# Fitting a minibinder to a Chryseobacterium DUF3892 protein

The binder covers a surface of strands and loops on its target, a DUF3892 domain-containing protein from Chryseobacterium. Tryptophans stand out from the strands, while the loops add tyrosines, a phenylalanine and some polar side chains.

Target sequence: MAHYAISGVWKDANGTITDYAIHTANKEKNTVDNPAKKYSKAEAIKLLDNSQNSAQTLLWNYTSKVWKWGTDIIVVATGTNKYLRTIQDGTVQDNLDHLINYTFVTNNMS

Starting minibinder, 64 residues: QQFSLSPSQFLKQLAKQEGKPEILLAFAAGGEEPFKEFIKDFSPEQKKIAYELYDEFRIPNRIQ

Structure prediction before any mutation:
Amino acid sequence: MAHYAISGVWKDANGTITDYAIHTANKEKNTVDNPAKKYSKAEAIKLLDNSQNSAQTLLWNYTSKVWKWGTDIIVVATGTNKYLRTIQDGTVQDNLDHLINYTFVTNNMS
Amino acid sequence: QQFSLSPSQFLKQLAKQEGKPEILLAFAAGGEEPFKEFIKDFSPEQKKIAYELYDEFRIPNRIQ
């Protein structure tokens, strides 16, 4: 069993998420490994569709100016389609769209 | 070939993003090695400012 943190996303020109920044994590110790690895959408879904794996968002709190654990991430299926969503108090939401946009890191380092 | 922002462009983007430091958060969260490479040609004063900002925004190993 393994835990993961998703701290950011890459988006294409249309604003669609293409990749996720994923850290290995330990929830009991409140630790994450740095740096994140870049997972394609398909790779991230495959990783988290495994019942042995769990994940949460990792969020920058603009008021307290620290990183905090966010909400649980699950794989949602509609027919044959799968995608990642956050879940809070039993409500499925699309909060991954609001994560930090890592596209600048890739473009600025090439 | 490095696709780079100049030190002054990088710092201008931070000022422009006051309260929403997404670009700096992305560089800080990407890890120290890519960050060091990105700033390698900064002046000593610019590197000091860059590291202060990096240290403020980086993801720590222990999360509170």
């Amino acid at each position: 069993m393994a835990h993961y943190a998703i701290s950011g996303v890459w988006k294409d020109a249309n604003g669609t998420i293409t990749d996720y920044a994923i850290h290995t994590a330990n929830k009991e110790k409140n630790t994450v490994d740095n740096p994140a690895k870049k997972y394609s959408k398909a790779e991230a879904i495959k990783l988290l569709d495994n019942s042995q794996n769990s994940a949460q968002t990792l969020l920058w709190n603009y008021t307290s100016k620290v990183w905090k654990w966010g909400t649980d991430i699950i794989v949602v299926a509609t027919g044959t389609n799968k995608y990642l969503r956050t879940i809070q108090d039993g409500t499925v939401q699309d909060n991954l769209d609001h994560l930090i946009n890592y596209t600048f890191v890739t473009n600025n380092m090439s | 070939q490095q696709f780079s922002l100049s030190p002054s462009q990088f710092l201008k983007q931070l000022a422009k993003q006051e309260g929403k430091p997404e670009i700096l958060l992305a560089f800080a969260a990407g890890g120290e090695e890519p960050f060091k490479e990105f700033i390698k040609d900064f002046s000593p004063e610019q590197k000091k400012i860059a590291y202060e900002l990096y240290d403020e925004f980086r993801i720590p190993n222990r999360i509170q």

The binder's helix 2 lies against target Trp60, Tyr62, Trp67 and the loop around Tyr102. Its C-terminal loop, the tail, runs past target Asn30, Val32 and Trp67.

Each round edits the template, the best binder so far. Every structure here, and every gain, loss or tie, is computed rather than measured.

## The tail and helix 2

Q: What do Ile59Ala and Asn61Val do in round 1?

A: Predicted affinity falls sharply. In the template, binder Ile59 packs against target Asn34, Leu58 and Trp67, while binder Asn61 hydrogen-bonds to the backbone of target Val32. The edits remove both nonpolar bulk and a polar side chain, but the variant cannot be placed reliably, leaving the cause open.

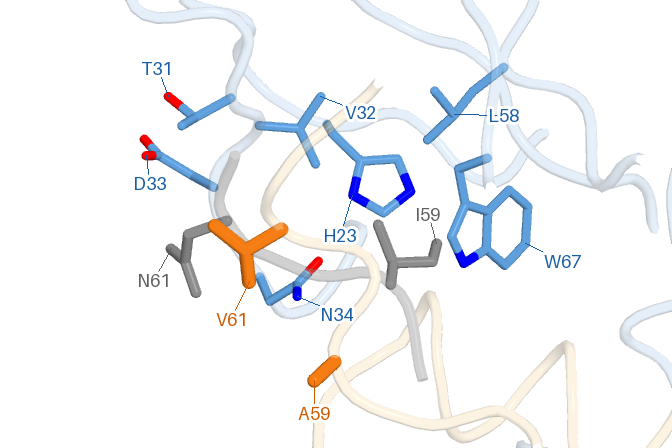
Asn61Val and Ile59Ala near target Val32, Asn34 and Trp67, with old side chains gray, new ones orange and target residues blue. Dashes in these pictures mark polar contacts in a single prediction; the discussion ignores those that don't recur across predictions.

Q: Round 2 pairs Ile59Ala with Ala29Ile. What happens?

A: The modelled interaction gets much weaker, with no trustworthy bound arrangement. Binder Ala29 originally rests against target Tyr102. A branched isoleucine may crowd that spot, though neither edit is tested alone.

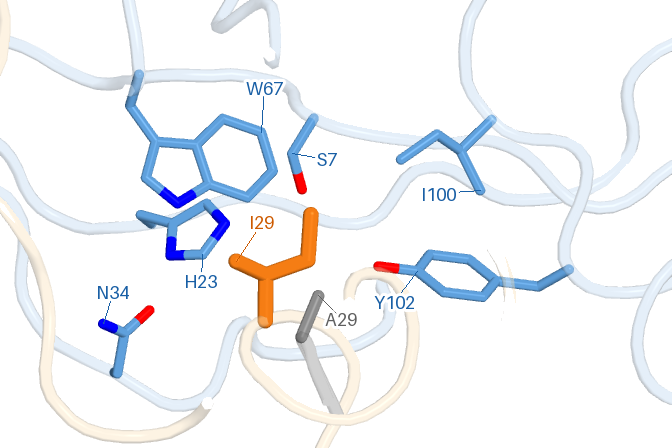
Ala29Ile near target Ser7, His23, Trp67 and Tyr102.

Q: How do Leu25Ala and Arg62Lys fare in round 3?

A: The pair underperforms in silico, and its position on the target is uncertain. Binder Leu25 nestles among target Trp60, Tyr62, Trp67 and Ile100, whereas binder Arg62 only grazes the surface. Alanine plausibly leaves that hydrophobic cluster underfilled.

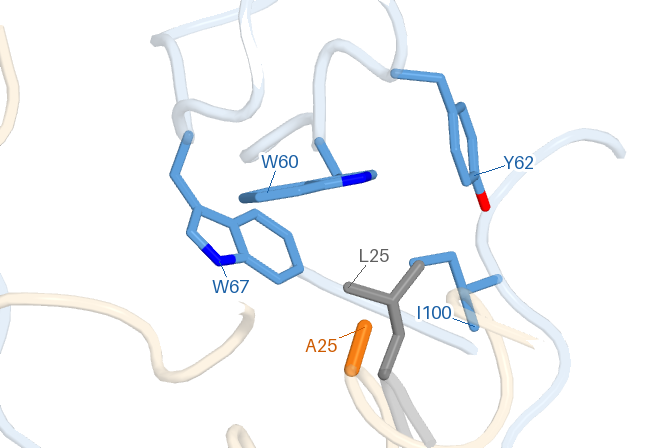
Leu25Ala among target Trp60, Tyr62, Trp67 and Ile100.

Q: What about Glu22Asp and Arg58Pro in round 4?

A: Predicted affinity rises, and both edits enter the template. The shorter Asp22 stays against target Ile100 but trades a hydrogen bond to the target's Asn101 backbone for one to its Tyr62. In the tail, Pro58 keeps the backbone bond to target Trp67 and adds packing against target Trp60. Proline suits aromatic faces and may also stiffen the loop, although the credit cannot be divided.

Elsewhere, binder Leu5 and Phe38 now reach target Phe104, and binder Phe3 meets target Thr103. Binder Ala29 leaves target Tyr102, and binder Phe57 and Ile59 lose backbone hydrogen bonds to the target.

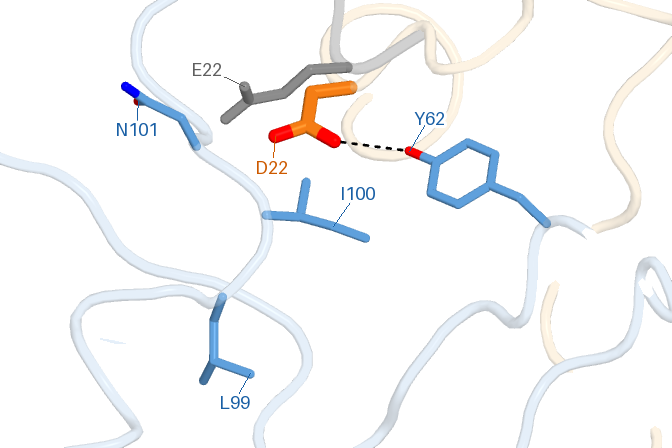
Glu22Asp beside target Tyr62, Ile100 and Asn101.

## Around target Trp67

Q: Round 5 brings Ala29Thr and Ile63Val. What follows?

A: Predicted binding is far weaker. Thr29 retains alanine's contact with target Trp67 and backbone bond to target Ala36, adding packing against target Ser7 and His23 and a hydrogen bond to target Tyr102. The smaller Val63 stops packing against target Asn30, Thr31, Val32 and Trp67, while binder Phe27 and Phe38 lose target Phe104. These losses may outweigh the additions.

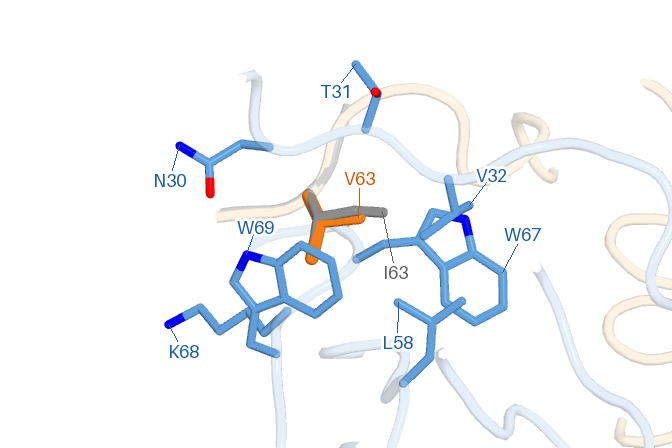
Ile63Val near target Val32, Leu58, Trp67 and Trp69.

Q: What comes of Phe10Lys with Ile59Ala in round 6?

A: This variant outperforms the template in silico and replaces it. The contacts do not explain why. Binder position 10, in helix 1, has no steady target contact before or after, and position 59 only brushes target Asn34 and Trp67 with either side chain. Ile59 has already lost the packing it had in rounds 1 and 2, which may make it easier to trim now.

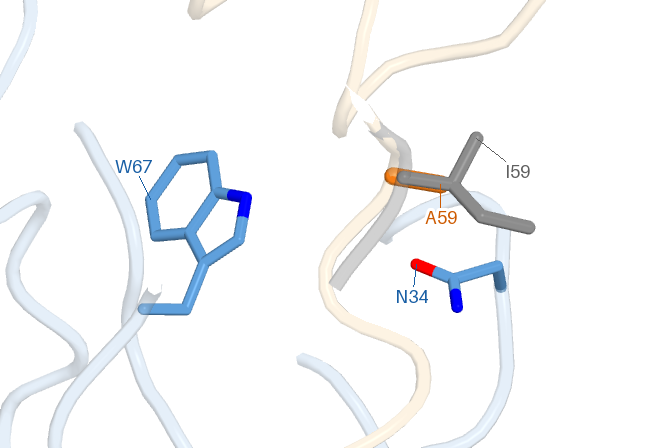
Ile59Ala beside target Asn34 and Trp67.

Q: Where do Ile23Val and Ile63Val lead in round 7?

A: Predicted affinity is essentially unchanged, so the template stays. On helix 2, Val23 still meets target Phe104. In the tail, Val63 gives up some packing, including against target Trp67, but this time holds target Val32 along with Leu58, Lys68 and Trp69. The tie suggests that Ile63Val alone does not explain round 5.

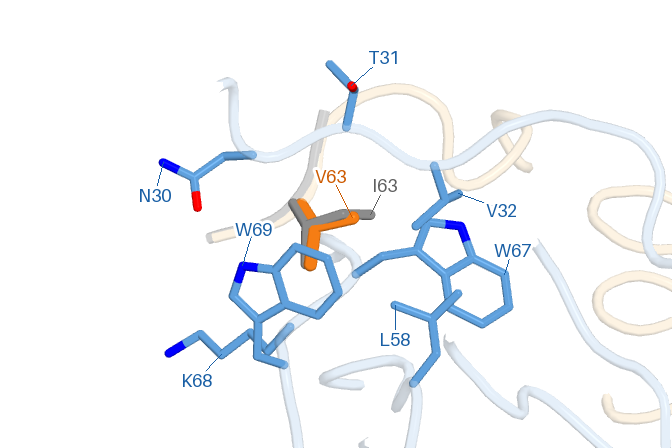
Ile63Val with target Asn30, Val32, Leu58 and Trp69.

## Along helix 2

Q: What is the effect of Ala29Thr and Gly30Leu in round 8?

A: The modelled interaction gets weaker. Thr29 makes the same additions as before, and Leu30 packs against target Trp10 and Tyr102, where glycine made little contact. However, binder Phe27 loses target Phe104 and binder Pro34 loses target Val105. Extra bulk may shift how the helix sits.

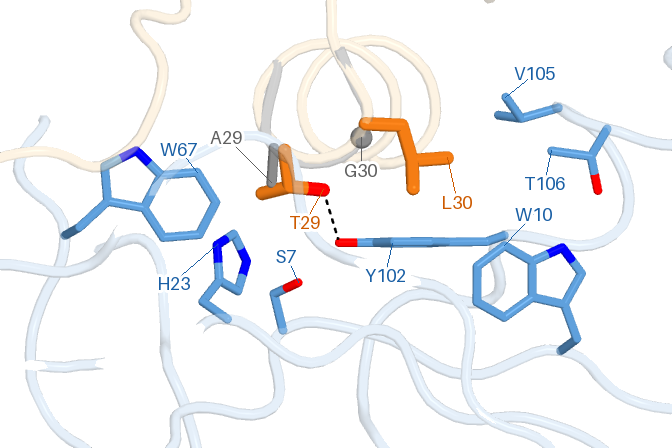
Ala29Thr and Gly30Leu near target Ser7, Trp10, His23 and Tyr102.

Q: And if round 9 combines Ala29Thr with Ala26Thr?

A: Predicted affinity falls steeply, and no dependable complex emerges. The template's Ala26 touches target Tyr102, and its Ala29 lies close enough to bond to the target's backbone. Threonine branches near the main chain, so two on this face may obstruct that close approach.

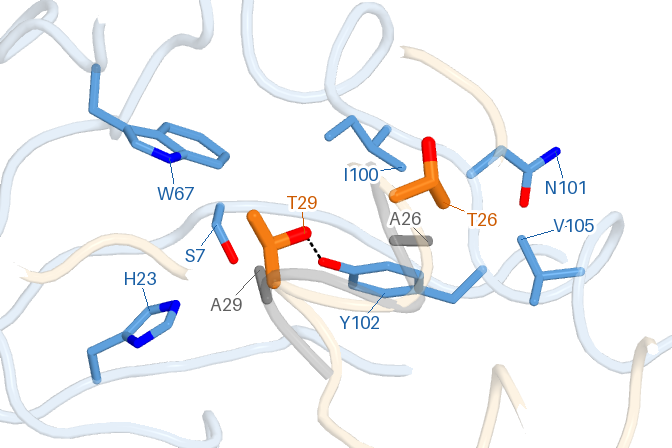
Ala26Thr and Ala29Thr near target His23, Trp67 and Tyr102.

Q: How does round 10 go, with Asp22Leu and Gly31Lys?

A: The variant underperforms badly in silico, and its placement is unresolved. Leucine's side chain cannot hydrogen-bond to target Tyr62 as aspartate's can. Lysine replaces a flexible glycine just past the helix, which skims target Pro35. Either change could be costly.

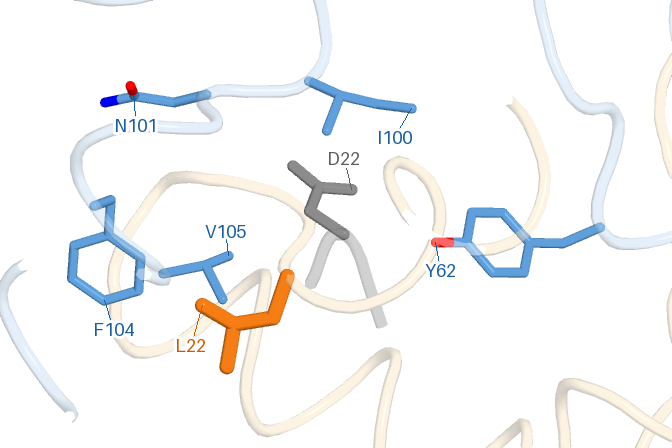
Asp22Leu near target Tyr62, Ile100 and Asn101.

## Tail and helix across the aromatic surface

Q: Round 11 puts Ala59Leu and Gln64Val in the tail. What results?

A: Predicted binding is much weaker, though the local contacts offer little explanation. Leu59 remains at the fringe, and Val64 preserves glutamine's packing against target Val66 and backbone bonds with target Trp67 and Trp69. Binder Asp22 does lose target Ile100, and binder Phe57 loses target Trp60, hinting at a wider shift.

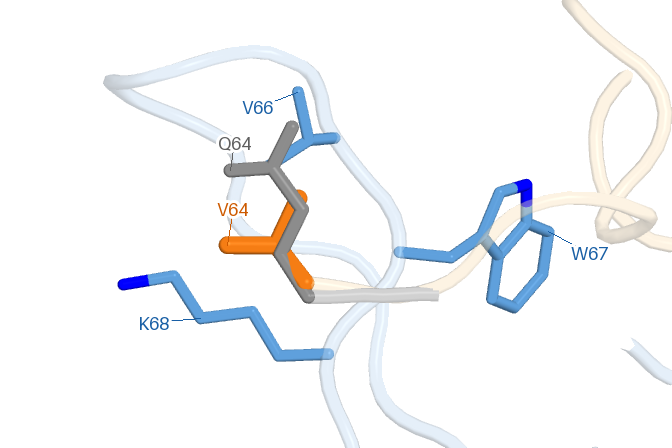
Gln64Val beside target Val66, Trp67 and Lys68.

Q: What happens with Leu25Val and Ala26Leu in round 12?

A: Predicted affinity falls a long way, with no reliable geometry to inspect. Valine has less reach into the cluster around target Trp60, while leucine adds bulk facing target Tyr102. The pair may leave a gap at one site and crowd the next.

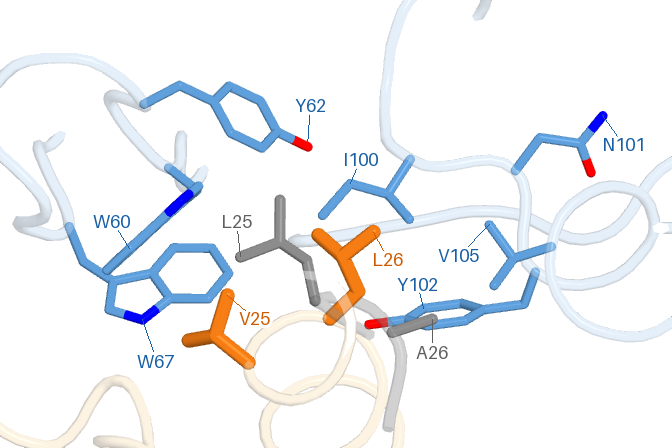
Leu25Val and Ala26Leu near target Trp60, Tyr62, Trp67 and Tyr102.

Q: How do Phe27Leu and Gly30Met perform in round 13?

A: The modelled interaction gets far weaker. Met30 gains packing against target Trp10, Ala36, Tyr102 and Val105. Leu27 keeps target Val105 but loses target Phe104, as does binder Phe38, and binder Ala29 comes off target Trp67. As in round 8, new contacts at position 30 seem a poor trade for established aromatic packing.

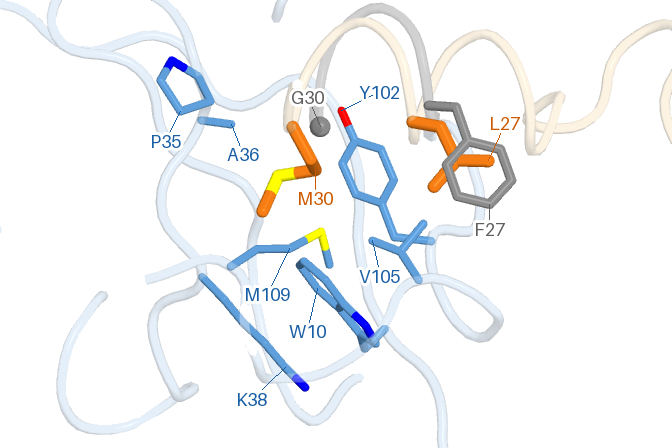
Phe27Leu and Gly30Met near target Trp10, Ala36, Tyr102 and Val105.

Q: Round 14 tries Ala26Met and Pro58Val. With what effect?

A: Predicted binding is greatly weakened, and the binder finds no convincing position. Methionine may be too long for alanine's place against target Tyr102, while valine removes the proline ring that rests on target Trp60.

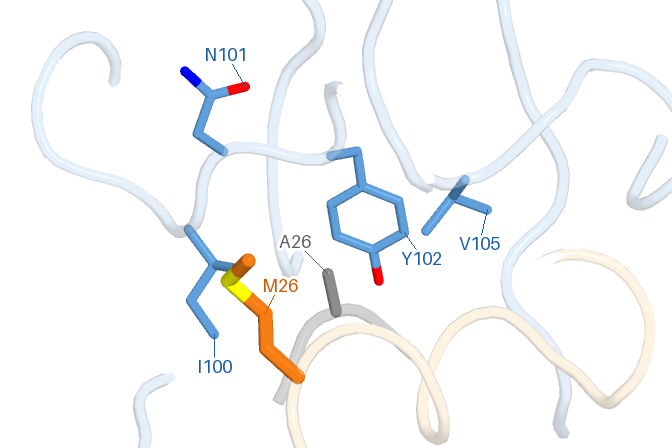
Ala26Met, laid onto the template's pose, near target Ile100, Asn101, Tyr102 and Val105.

Q: What do Leu25Phe and Ala59Gly bring in round 15?

A: Predicted affinity falls heavily, and the new contacts cannot be read with confidence. A rigid phenyl ring may not fit where leucine sits among target Trp60, Tyr62 and Trp67. Glycine at position 59 sacrifices little contact but could loosen the tail.

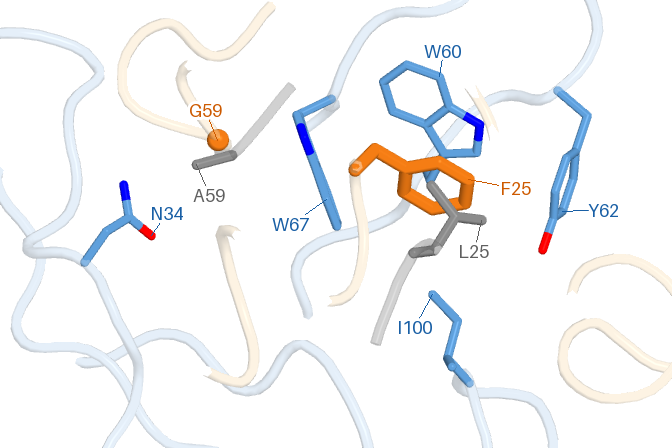
Leu25Phe and Ala59Gly near target Asn34, Trp60, Tyr62 and Trp67.

Q: How about Ala29Met with Ile63Lys in round 16?

A: The pair underperforms by a wide margin in silico, without a well-defined complex. Methionine may overfill alanine's space beside target Trp67. Lysine puts a charge where isoleucine lies against target Val32, Leu58 and Trp69, probably a poor match for that greasy surface.

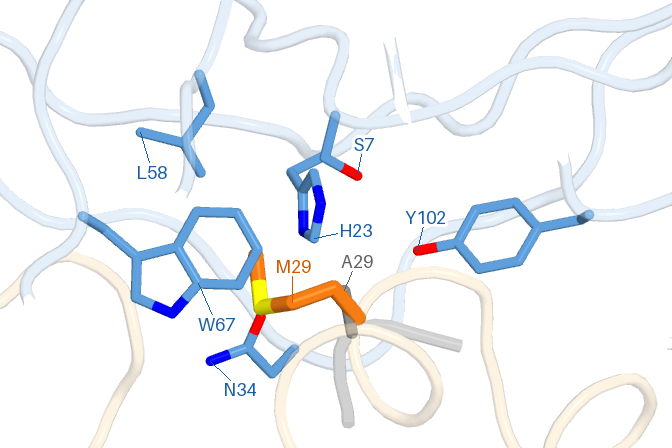
Ala29Met near target Ser7, His23, Trp67 and Tyr102.

Q: What does round 17 show for Ala26Leu and Pro60Val?

A: The modelled interaction is much weaker, and how this variant would sit is unclear. Leucine again enlarges the side chain facing target Tyr102. The template's Pro60 packs against target Val32, Asn34, Leu58 and Trp67, and its backbone bonds to that asparagine. Valine may not hold the tail in the same shape.

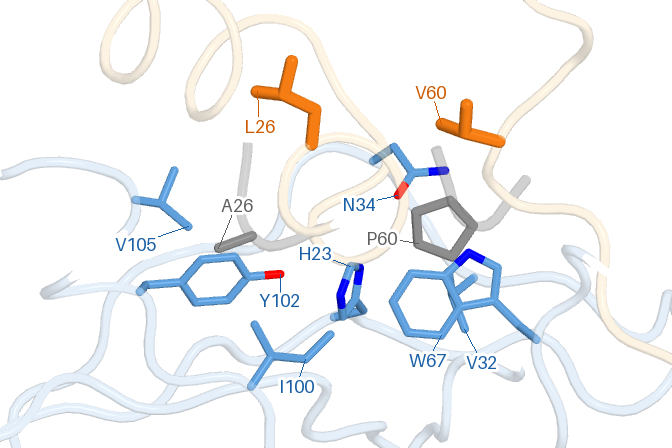
Ala26Leu and Pro60Val near target Val32, Asn34, Trp67 and Tyr102.

## The whole interface

The best design is the template from round 6, carrying Phe10Lys, Glu22Asp, Arg58Pro and Ile59Ala. Its predicted binding is far stronger than the starting design's, and its interface is modelled with confidence.

Final sequence: QQFSLSPSQKLKQLAKQEGKPDILLAFAAGGEEPFKEFIKDFSPEQKKIAYELYDEFPAPNRIQ

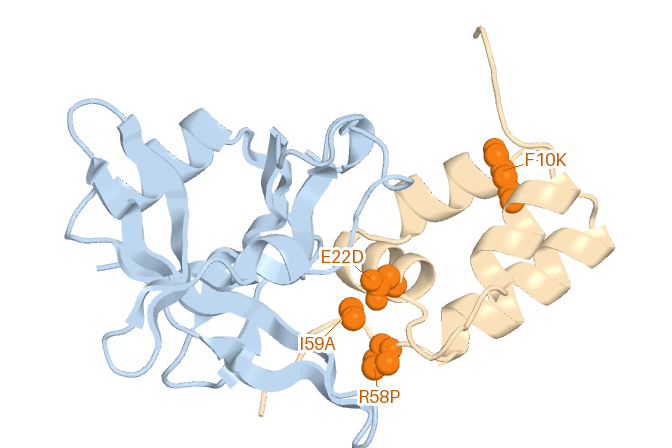
The final complex, with the target pale blue, the binder pale orange and side chains that differ from the start as orange spheres.

On helix 2, the predictions favor aspartate at 22 to hydrogen-bond with target Tyr62, leucine at 25 to fill the aromatic cluster, and small alanines at 26 and 29. Target Phe104 takes a hydrophobic covering from binder Leu5, Ile23, Phe27 and Phe38.

In the tail, they favor prolines at 58 and 60 against the target's tryptophans, a branched hydrophobic residue at 63, and backbone hydrogen bonds to the target's strands. Valine appears tolerated at binder positions 23 and 63.

Because the edits come in pairs, single-position lessons remain inferences. Still, the predictions argue against enlarging binder positions 26, 29 or 30, resizing Leu25, or placing a charge at 63, and against gaining new contacts at the expense of those around target Phe104.